# Design review: a nanobody against a glyoxalase/fosfomycin resistance/dioxygenase domain-containing protein

The target is a glyoxalase/fosfomycin resistance/dioxygenase domain-containing protein from the Terrabacteria group.

Target sequence: MATLNPYLTFPGTAREAMEFYRSALGGELSVSTFAEMGDPGNEGVMHSRLDTPTGLSLMASDMAPGTEGTPAVGDAITLSISGGPDDDLRGCFERLAEGGQVTMPLERQMWGDDFGMLVDRYGMPWMVNIAGEQS

Starting nanobody: QVQLQESGGGLVQAGGSLRLSCAASGRTSSIFAMGWFRQAPGKEREFVAAISLFNGRTNYADSVKGRFTISRDNAKNTVYLQMNSLKPEDTAVYYCAAEVLEDIYRLEEYWGQGTQVTVSS

The predicted pose of the binder on its target:
Amino acid sequence: MATLNPYLTFPGTAREAMEFYRSALGGELSVSTFAEMGDPGNEGVMHSRLDTPTGLSLMASDMAPGTEGTPAVGDAITLSISGGPDDDLRGCFERLAEGGQVTMPLERQMWGDDFGMLVDRYGMPWMVNIAGEQS
Amino acid sequence: QVQLQESGGGLVQAGGSLRLSCAASGRTSSIFAMGWFRQAPGKEREFVAAISLFNGRTNYADSVKGRFTISRDNAKNTVYLQMNSLKPEDTAVYYCAAEVLEDIYRLEEYWGQGTQVTVSS
């Protein structure tokens, strides 16, 4: 079974970012550093993975050693979470938005779901759709 | 950026059926939902039905539940409104609407020109 997961790149801040995402989304976080993989003294994140209670997987690393600058986030890709009313996605939306910007409030749309958009404190764009009750 | 073209309106006797179509063209990959609203003379425009192109979920006004069905052509940006058991109270201009994601910051509404549905007694 093949899977597709977001893989995020940070400029030395991946540990802090993934701990933030764990606080926002919940779940189990694992982190491996360059130091642990044979680059002594380099505490940058070589690889990390967050597995959330709702079945999401988010991965991240820091830029390779010696790389300067900040990765460009852009606007061509948005991270989308969809789920039901029992998945606490409104709470996730609110927590992801802390330190960031809500760009479209999470509100009921004409198709019957709650939908909202935000850019988080790291500049990552998100959208959240919460299935409404069918009538 | 998005154009909506309705078709299928007309005159029908009470108890009859009509099927409205709305074809979207232009930058259609960003359409999140399509739906139908209607406006009778002297009344405010009211919601009839919508379908999410995001997840396929549908929503209906209470006044049409059980009589109207919204559906989509999966290969096209076209939605249909099947209207059964029509009543004189369904007489209105029916407008197609689309919610379109213009960028990561907003949804915009686009509207068709409307098609007249007249239900005679």
């Amino acid at each position: 079974m093949a899977t597709l997961n977001p893989y995020l790149t940070f400029p030395g801040t991946a540990r802090e970012a993934m701990e933030f995402y764990r606080s926002a989304l919940g779940g189990e976080l694992s982190v491996s550093t360059f130091a642990e993989m044979g680059d002594p003294g380099n505490e940058g994140v070589m690889h990390s993975r967050l597995d959330t209670p709702t079945g999401l997987s988010l991965m991240a690393s820091d830029m390779a050693p010696g790389t300067e600058g900040t990765p460009a986030v852009g606007d061509a890709i948005t991270l989308s979470i969809s789920g039901g009313p029992d998945d606490d996605l409104r709470g996730c939306f609110e927590r992801l938005a802390e330190g960031g910007q809500v760009t479209m409030p999470l509100e009921r749309q004409m198709w019957g779901d709650d939908f909202g958009m935000l850019v988080d404190r790291y500049g990552m764009p998100w959208m959240v759709n919460i299935a409404g009750e069918q009538s | 950026q998005v154009q909506l073209q309705e078709s299928g309106g007309g005159l029908v006797q009470a108890g009859g059926s009509l099927r409205l179509s709305c074809a979207a063209s232009g930058r259609t990959s960003s359409i999140f939902a399509m739906g139908w609203f209607r406006q009778a003379p002297g009344k405010e425009r009211e919601f009839v039905a919508a379908i999410s192109l995001f997840n396929g979920r549908t929503n209906y006004a209470d006044s049409v539940k059980g009589r109207f069905t919204i559906s989509r052509d999966n290969a096209k940006n076209t939605v249909y409104l099947q209207m059964n058991s029509l009543k004189p109270e369904d007489t209105a201009v029916y407008y197609c609407a689309a919610e379109v994601l213009e960028d990561i910051y907003r949804l915009e509404e686009y509207w068709g020109q409307g098609t007249q549905v007249t239900v005679s007694s």

Residues are numbered sequentially along each chain shown. All structures here are computed models, and whether a mutation helps or hurts binding is likewise a computer prediction that no measurement has confirmed.

## Alanine 50 to leucine, serine 52 to glycine

Both positions are in the binder's CDR2. The model does not place the starting nanobody reliably on the target, so the contacts of Ala50 and Ser52 are unknown. Swap in both mutations and the mutant is predicted to end up a weaker binder; the working design stays as it is. The new pose is no clearer. One mutation adds bulk while the other removes a side chain, and the pair cannot be separated.

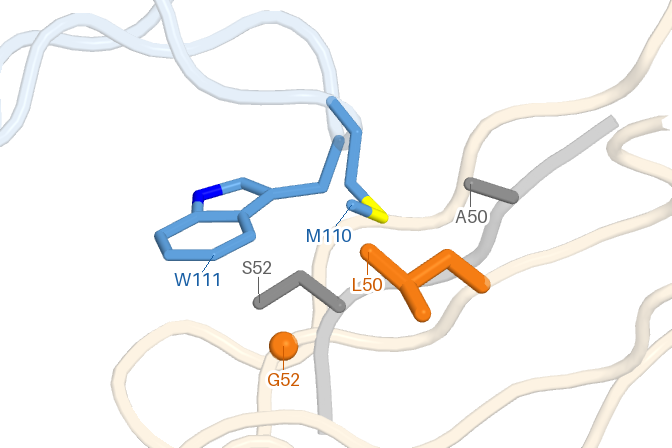
Alanine 50 to leucine and serine 52 to glycine, with old side chains in gray, new ones in orange, and target residues Met110 and Trp111 in blue. Only one of the repeated predictions is pictured each time, with dashes for its possible hydrogen bonds; only those that persist from model to model count as bonds in the text.

## Phenylalanine 54 to tyrosine, isoleucine 104 to leucine

Phe54 is in CDR2 and Ile104 in CDR3; neither has contacts that can be trusted yet. With both mutations, the mutant is predicted to bind the target about as before, and neither is carried forward. The pose remains uncertain. Both swaps are conservative, one adding a hydroxyl to an aromatic ring and the other rearranging a nonpolar side chain of equal size, which may be why little changes.

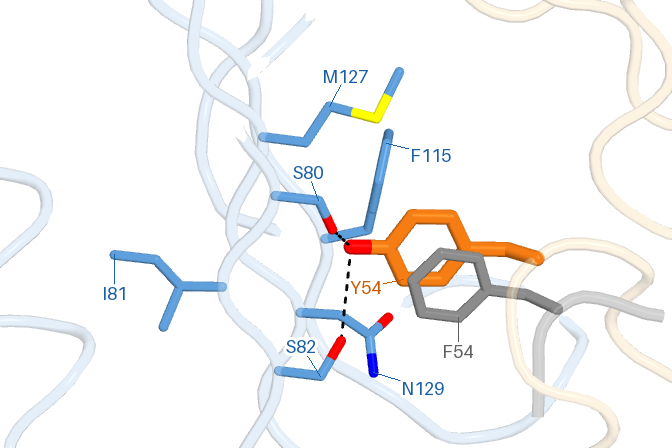
Phenylalanine 54 to tyrosine, drawn with target residues including Phe115, Met127 and Asn129.

## Phenylalanine 32 to tyrosine, tyrosine 105 to phenylalanine

This mutant adds a hydroxyl at position 32 in CDR1 and removes one at position 105 in CDR3. What the old side chains touch is still unresolved. Log entry: mutant against the working design, predicted worse. The working design is kept. With no dependable contacts before or after, the model does not show which hydroxyl change matters.

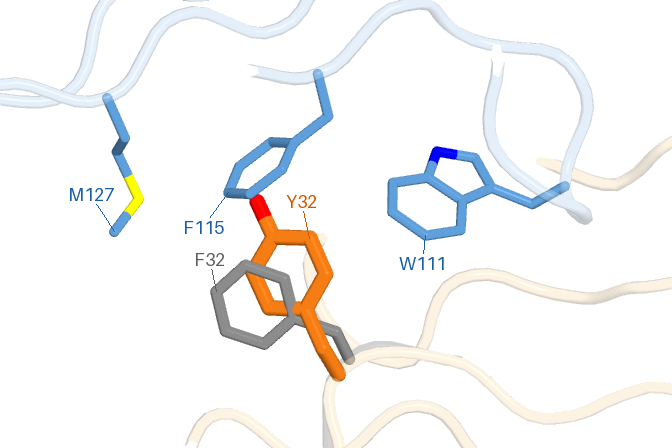
Phenylalanine 32 to tyrosine, with target residues Trp111, Phe115 and Met127.

## Arginine 57 to tyrosine, isoleucine 104 to tyrosine

Arg57 is in CDR2, Ile104 in CDR3, and the model assigns neither a firm partner. Swap in two tyrosines and the mutant is predicted to end up a weaker binder, so the working design is unchanged. The pose stays unresolved. An aromatic ring replaces a charged side chain at one site and a smaller nonpolar one at the other; the contacts do not say which costs more.

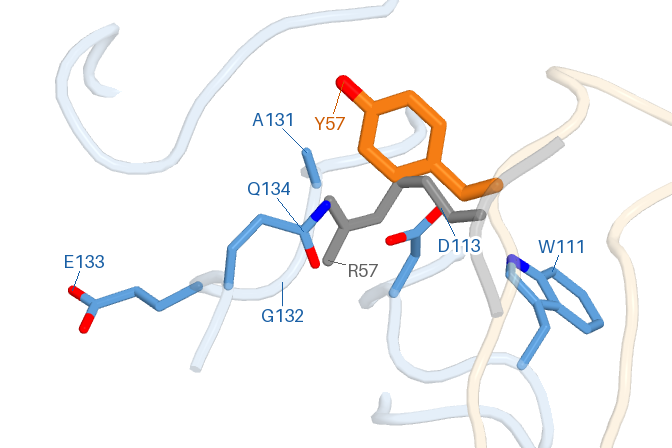
Arginine 57 to tyrosine, with target residues including Trp111, Asp113 and Gln134.

## Phenylalanine 54 to leucine, leucine 101 to phenylalanine

Here CDR2 loses an aromatic ring at position 54 and CDR3 gains one at position 101. The old contacts cannot be read from the model. The mutant is predicted to bind the target less readily than the working design, which stays in place. No clear pose appears, and the result has no structural explanation.

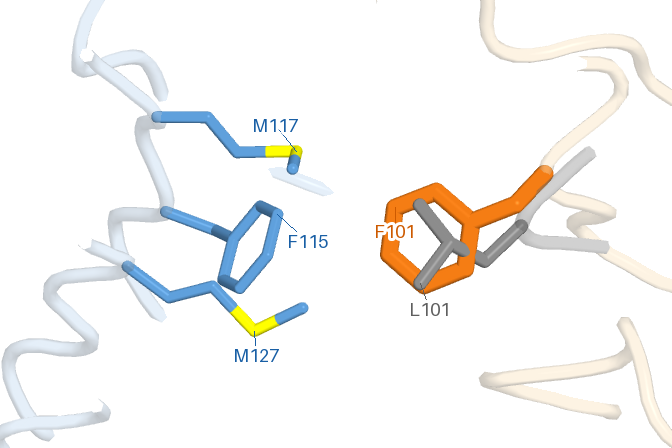
Leucine 101 to phenylalanine, with target residues Phe115, Met117 and Met127.

## Arginine 57 to valine, tyrosine 105 to asparagine

Position 57 in CDR2 trades a charged side chain for a nonpolar one, while position 105 in CDR3 loses its aromatic ring. Neither old residue has a reliable contact. Log entry: mutant against the working design, predicted worse. Nothing is carried forward, and the pose is still unclear. Valine cannot hydrogen-bond through its side chain, a plausible handicap, but the asparagine may contribute as much.

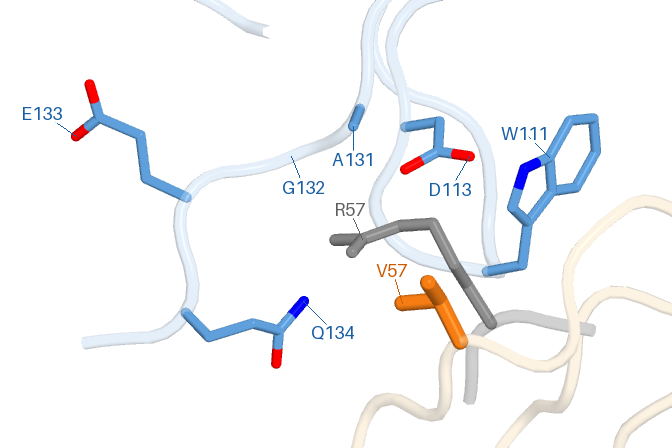
Arginine 57 to valine, with target residues including Trp111, Asp113 and Gln134.

## Serine 52 to methionine, threonine 58 to leucine

Both mutations make CDR2 more nonpolar. The contacts of Ser52 and Thr58 remain unknown. Swap in the pair and the mutant is predicted to end up binding about like the working design, which is retained. The model still offers no dependable contacts, so it cannot show whether the two changes are each harmless or offset one another.

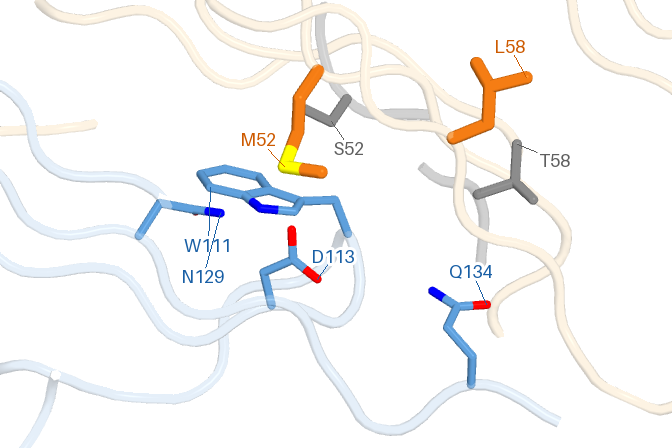
Serine 52 to methionine and threonine 58 to leucine, with target residues Trp111, Asp113, Asn129 and Gln134.

## Isoleucine 104 to valine, glutamate 109 to arginine

Both residues are in CDR3, and neither has an assignable contact beforehand. Position 104 becomes slightly smaller; position 109 switches from negative to positive charge. The mutant is predicted to bind the target far more readily, and both mutations enter the working design.

The binder now has a usable pose. Val104 packs against the target's Asp75, and Arg109 makes only slight contact with its Met110. The target has many more acidic than basic residues, so the charge reversal may help, though the paired mutations leave this unproven.

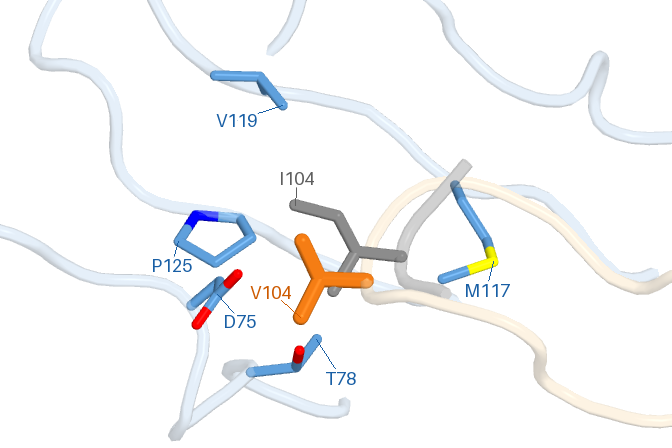
Isoleucine 104 to valine, with target residues Asp75, Thr78, Met117, Val119 and Pro125.

## Arginine 57 to alanine, tyrosine 105 to phenylalanine

In the working design, Arg57 of CDR2 forms a salt bridge with the target's Asp113 and hydrogen-bonds to the backbone of Gly132, packing on both. Tyr105 of CDR3 packs on Thr103 and Val119, and its backbone hydrogen-bonds to Thr103. Log entry: mutant against the working design, predicted worse. The working design stands.

Ala57 only grazes Trp111 and Asp113. Phe105 keeps its packing on Thr103 but loses the rest, and the binder's Phe47 leaves Met110. Alanine's lack of a polar group to engage Asp113 probably contributes.

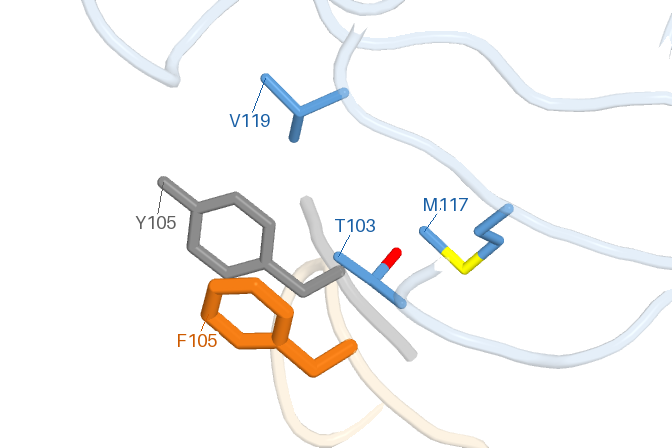
Tyrosine 105 to phenylalanine, with target residues Thr103, Met117 and Val119.

## Serine 29 to aspartate, valine 104 to proline

Ser29 in CDR1 has no lasting contact with the target; Val104 in CDR3 packs on Asp75. Swap in both mutations and the mutant is predicted to end up a weaker binder. The working design is kept.

Asp29 gains no contact and Pro104 loses the one at Asp75. Tyr105 next door also loses its backbone hydrogen bond to Thr103, while Phe54 gains packing on Asn129. Proline's rigidity may disturb this loop, although the added negative charge at position 29 is not excluded.

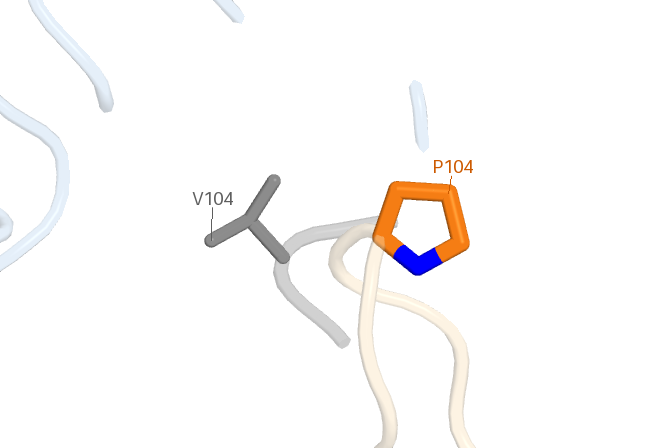
Valine 104 to proline, with the old binder laid onto the new pose and no target residue close enough to be drawn.

## Alanine 33 to phenylalanine, asparagine 59 to valine

Ala33 in CDR1 packs on the target's Trp111. Asn59 in CDR2 packs on Trp111 and Gly112, and its side chain hydrogen-bonds to the backbone of Met110. The mutant is predicted to bind the target far less readily, so neither mutation is kept.

The model no longer places the binder dependably. Valine cannot replace asparagine's hydrogen bond, and phenylalanine is much larger than alanine; either could be responsible.

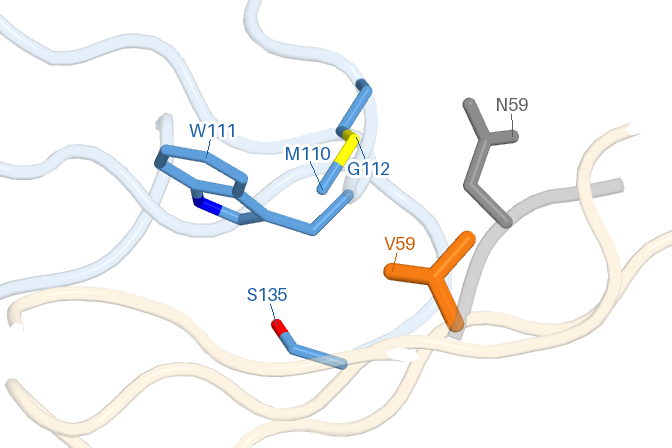
Asparagine 59 to valine, with target residues Met110, Trp111, Gly112 and Ser135.

## Arginine 57 to histidine, glutamate 99 to aspartate

Arg57 still has its salt bridge to Asp113 and its hydrogen bond to the Gly132 backbone. Glu99, in CDR3, packs on Met110 and Trp111. Log entry: mutant against the working design, predicted better. Both mutations are carried forward.

His57 hydrogen-bonds to Asp113 and packs on Asp113, Ala131 and Gln134. Asp99 keeps only Met110. Elsewhere, Phe54 now packs on Trp111 and Asn129, and the backbone of Thr58 hydrogen-bonds to Gln134. Histidine can plausibly combine polar contact with ring packing here, but aspartate's share is unknown.

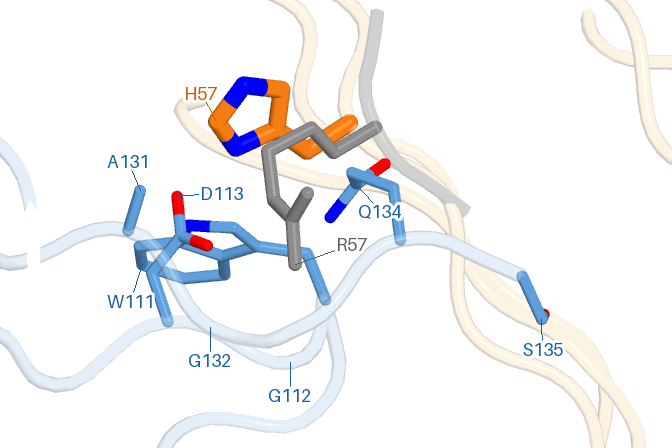
Arginine 57 to histidine, with target residues including Asp113, Ala131, Gly132 and Gln134.

## Serine 52 to alanine, valine 104 to serine

Ser52 packs on the target's Trp111, and Val104 now only brushes Asp75 and Met117. Swap in both mutations and the mutant is predicted to end up binding about like the working design, which does not change.

Ala52 still packs on Trp111, and Ser104 makes the same slight contacts as valine. His57 loses its packing on Gln134, and Thr58 its backbone hydrogen bond there. The preserved local contacts fit the flat result.

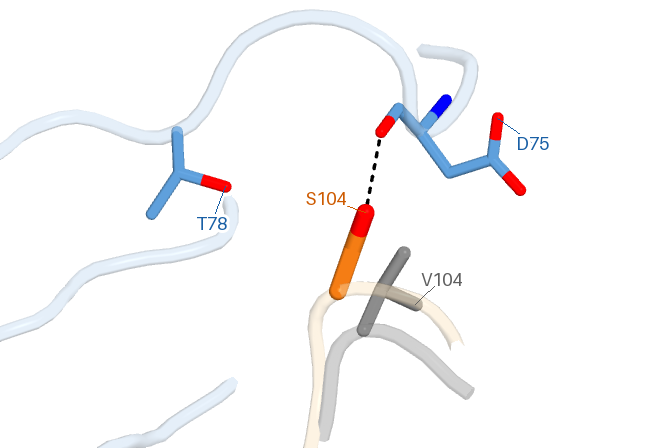
Valine 104 to serine, with target residues Asp75 and Thr78.

## Serine 52 to alanine, histidine 57 to arginine

Ser52 packs on Trp111; His57 hydrogen-bonds to Asp113 and packs on Asp113, Ala131 and Gln134. The mutant is predicted to bind the target about as before, and the working design keeps its serine and histidine.

Ala52 holds Trp111. Arg57 regains the salt bridge to Asp113 and the hydrogen bond to the Gly132 backbone, while Asn55 loses its hydrogen bond to Asp113 and the Thr58 backbone loses Gln134. Both side chains at position 57 can engage the acidic Asp113, which may explain the near balance.

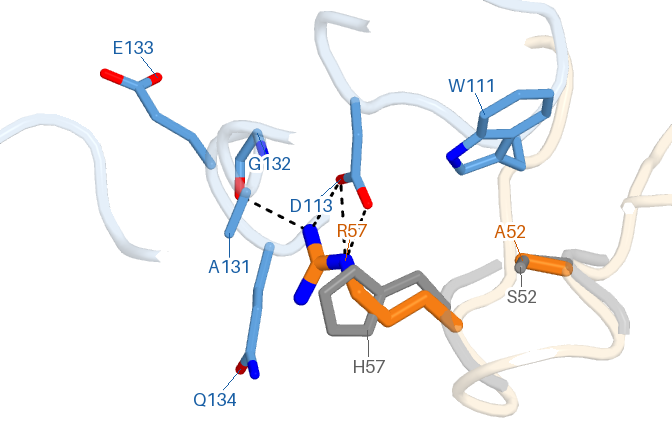
Serine 52 to alanine and histidine 57 to arginine, with target residues including Trp111, Asp113, Gly132 and Gln134.

## Serine 52 to arginine, asparagine 59 to phenylalanine

Ser52 packs on Trp111. Asn59 packs on Trp111 and Gly112 and hydrogen-bonds to the Met110 backbone. Log entry: mutant against the working design, predicted far worse. Neither mutation is kept.

The binder shifts on the target. Arg52 packs on Trp111 and Phe115, and Phe59 on Trp111, without asparagine's hydrogen bond. Phe47 and Ala50 gain Trp111 as Ala33 and Phe54 lose it, and Phe32 moves from Met127 to Met104. Extra bulk at both positions probably forces the shift.

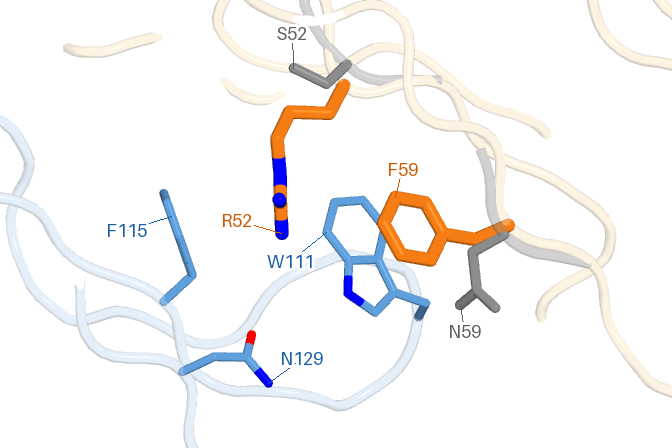
Serine 52 to arginine and asparagine 59 to phenylalanine, with the old binder laid onto the new pose and target residues Trp111, Phe115 and Asn129.

## Glycine 35 to leucine, serine 52 to tyrosine

Gly35, in CDR1, makes slight contact with Met110, and Ser52 packs on Trp111. Swap in these larger residues and the mutant is predicted to end up a far weaker binder. The working design remains.

No trustworthy pose survives. Both mutations add considerable bulk where small residues sit against the target, so crowding is a reasonable inference, with the blame undivided.

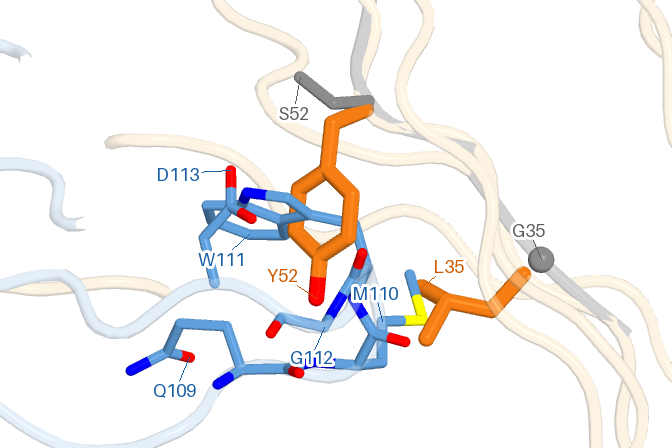
Glycine 35 to leucine and serine 52 to tyrosine, with the variant laid onto the earlier design's pose and target residues including Met110, Trp111 and Asp113.

## Histidine 57 to phenylalanine, aspartate 99 to leucine

His57 hydrogen-bonds to Asp113 and packs on Asp113, Ala131 and Gln134; Asp99 packs on Met110. The mutant is predicted to bind the target far less readily, and the working design is retained.

The model loses its confident placement. Phenylalanine keeps a ring but cannot hydrogen-bond to Asp113, a likely cost. Leucine also removes a negative charge, so the loss cannot be pinned on one position.

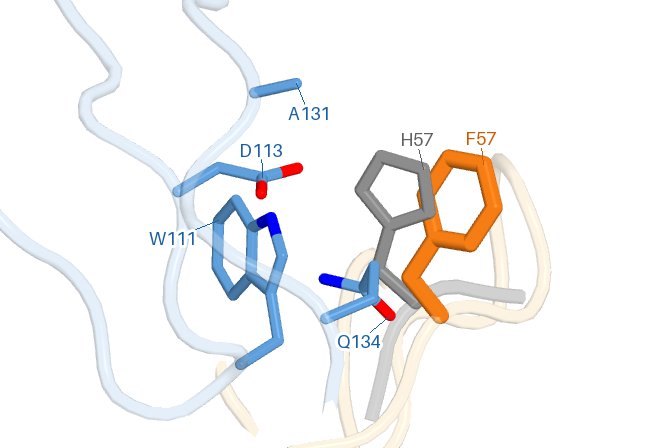
Histidine 57 to phenylalanine, with the variant laid onto the earlier design's pose and target residues Trp111, Asp113, Ala131 and Gln134.

## Leucine 101 to glycine, valine 104 to isoleucine

Both positions are in CDR3. Leu101 packs on the target's Met117, while Val104 only brushes Asp75 and Met117. Log entry: mutant against the working design, predicted better. Both mutations are carried forward.

Gly101 has no lasting contact, but Ile104 packs on Asp75 and Pro125. Isoleucine's extra bulk may fill this site better, although the glycine could also matter.

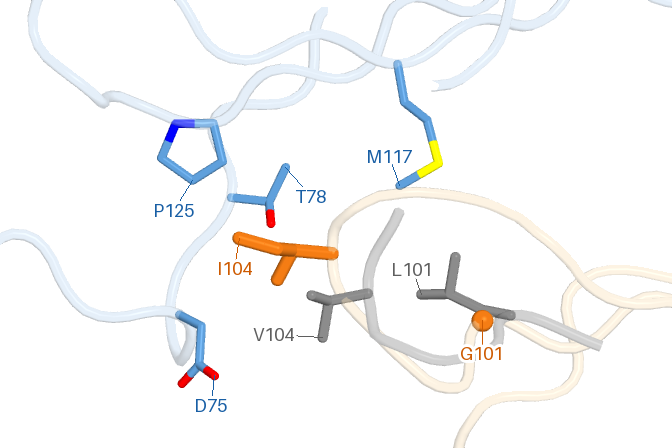
Leucine 101 to glycine and valine 104 to isoleucine, with target residues Asp75, Thr78, Met117 and Pro125.

## The final design

This last mutant is the best overall, predicted to bind far better than the starting nanobody, with moderate confidence in its interface. It differs from the start by histidine 57, aspartate 99, glycine 101 and arginine 109; position 104 is isoleucine again.

Final nanobody: QVQLQESGGGLVQAGGSLRLSCAASGRTSSIFAMGWFRQAPGKEREFVAAISLFNGHTNYADSVKGRFTISRDNAKNTVYLQMNSLKPEDTAVYYCAADVGEDIYRLERYWGQGTQVTVSS

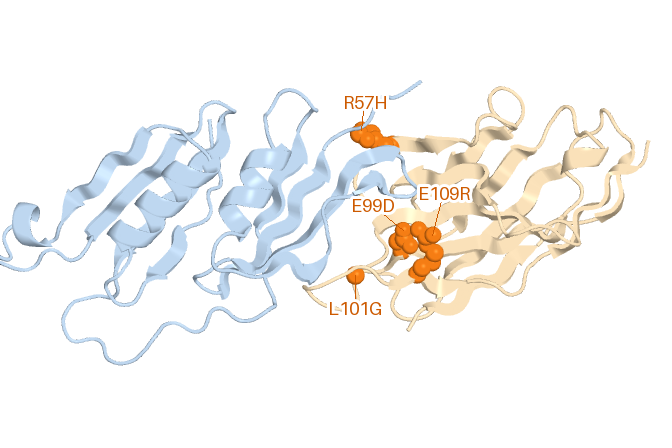
The whole final complex, with the target in pale blue, the binder in pale orange, and the side chains that differ from the start as orange spheres.

## What this target wants from a binder

The predictions favor a CDR2 that surrounds the target's Trp111 and reaches Asp113. Position 57 wants a polar side chain able to engage Asp113: histidine and arginine both serve, while tyrosine, valine, alanine and phenylalanine all appear in weaker mutants. Asn59 looks worth keeping for its hydrogen bond to the Met110 backbone, since both nonpolar replacements come with large predicted losses. Position 52 accepts alanine beside Trp111; arginine and tyrosine there accompany severe losses. Small residues also seem safest at 33, 35 and 50, though each was changed only alongside another position.

In CDR3, the predictions favor keeping Tyr105, which packs on Thr103 and Val119; every mutant that changes it is weaker. Position 104 suits a modest nonpolar side chain near Asp75 and Pro125, but its best choice depends on the surrounding sequence: serine is tolerated, while tyrosine and proline accompany losses. Aspartate 99, glycine 101 and arginine 109 all arrive in improved pairs, so their separate value remains open. Around them, Phe32, Phe37, Phe47 and Leu107 supply nonpolar packing against Met104, Met110, Trp111, Phe115 and Met127. What to avoid is bulk against Trp111 and the loss of polar contact at Asp113.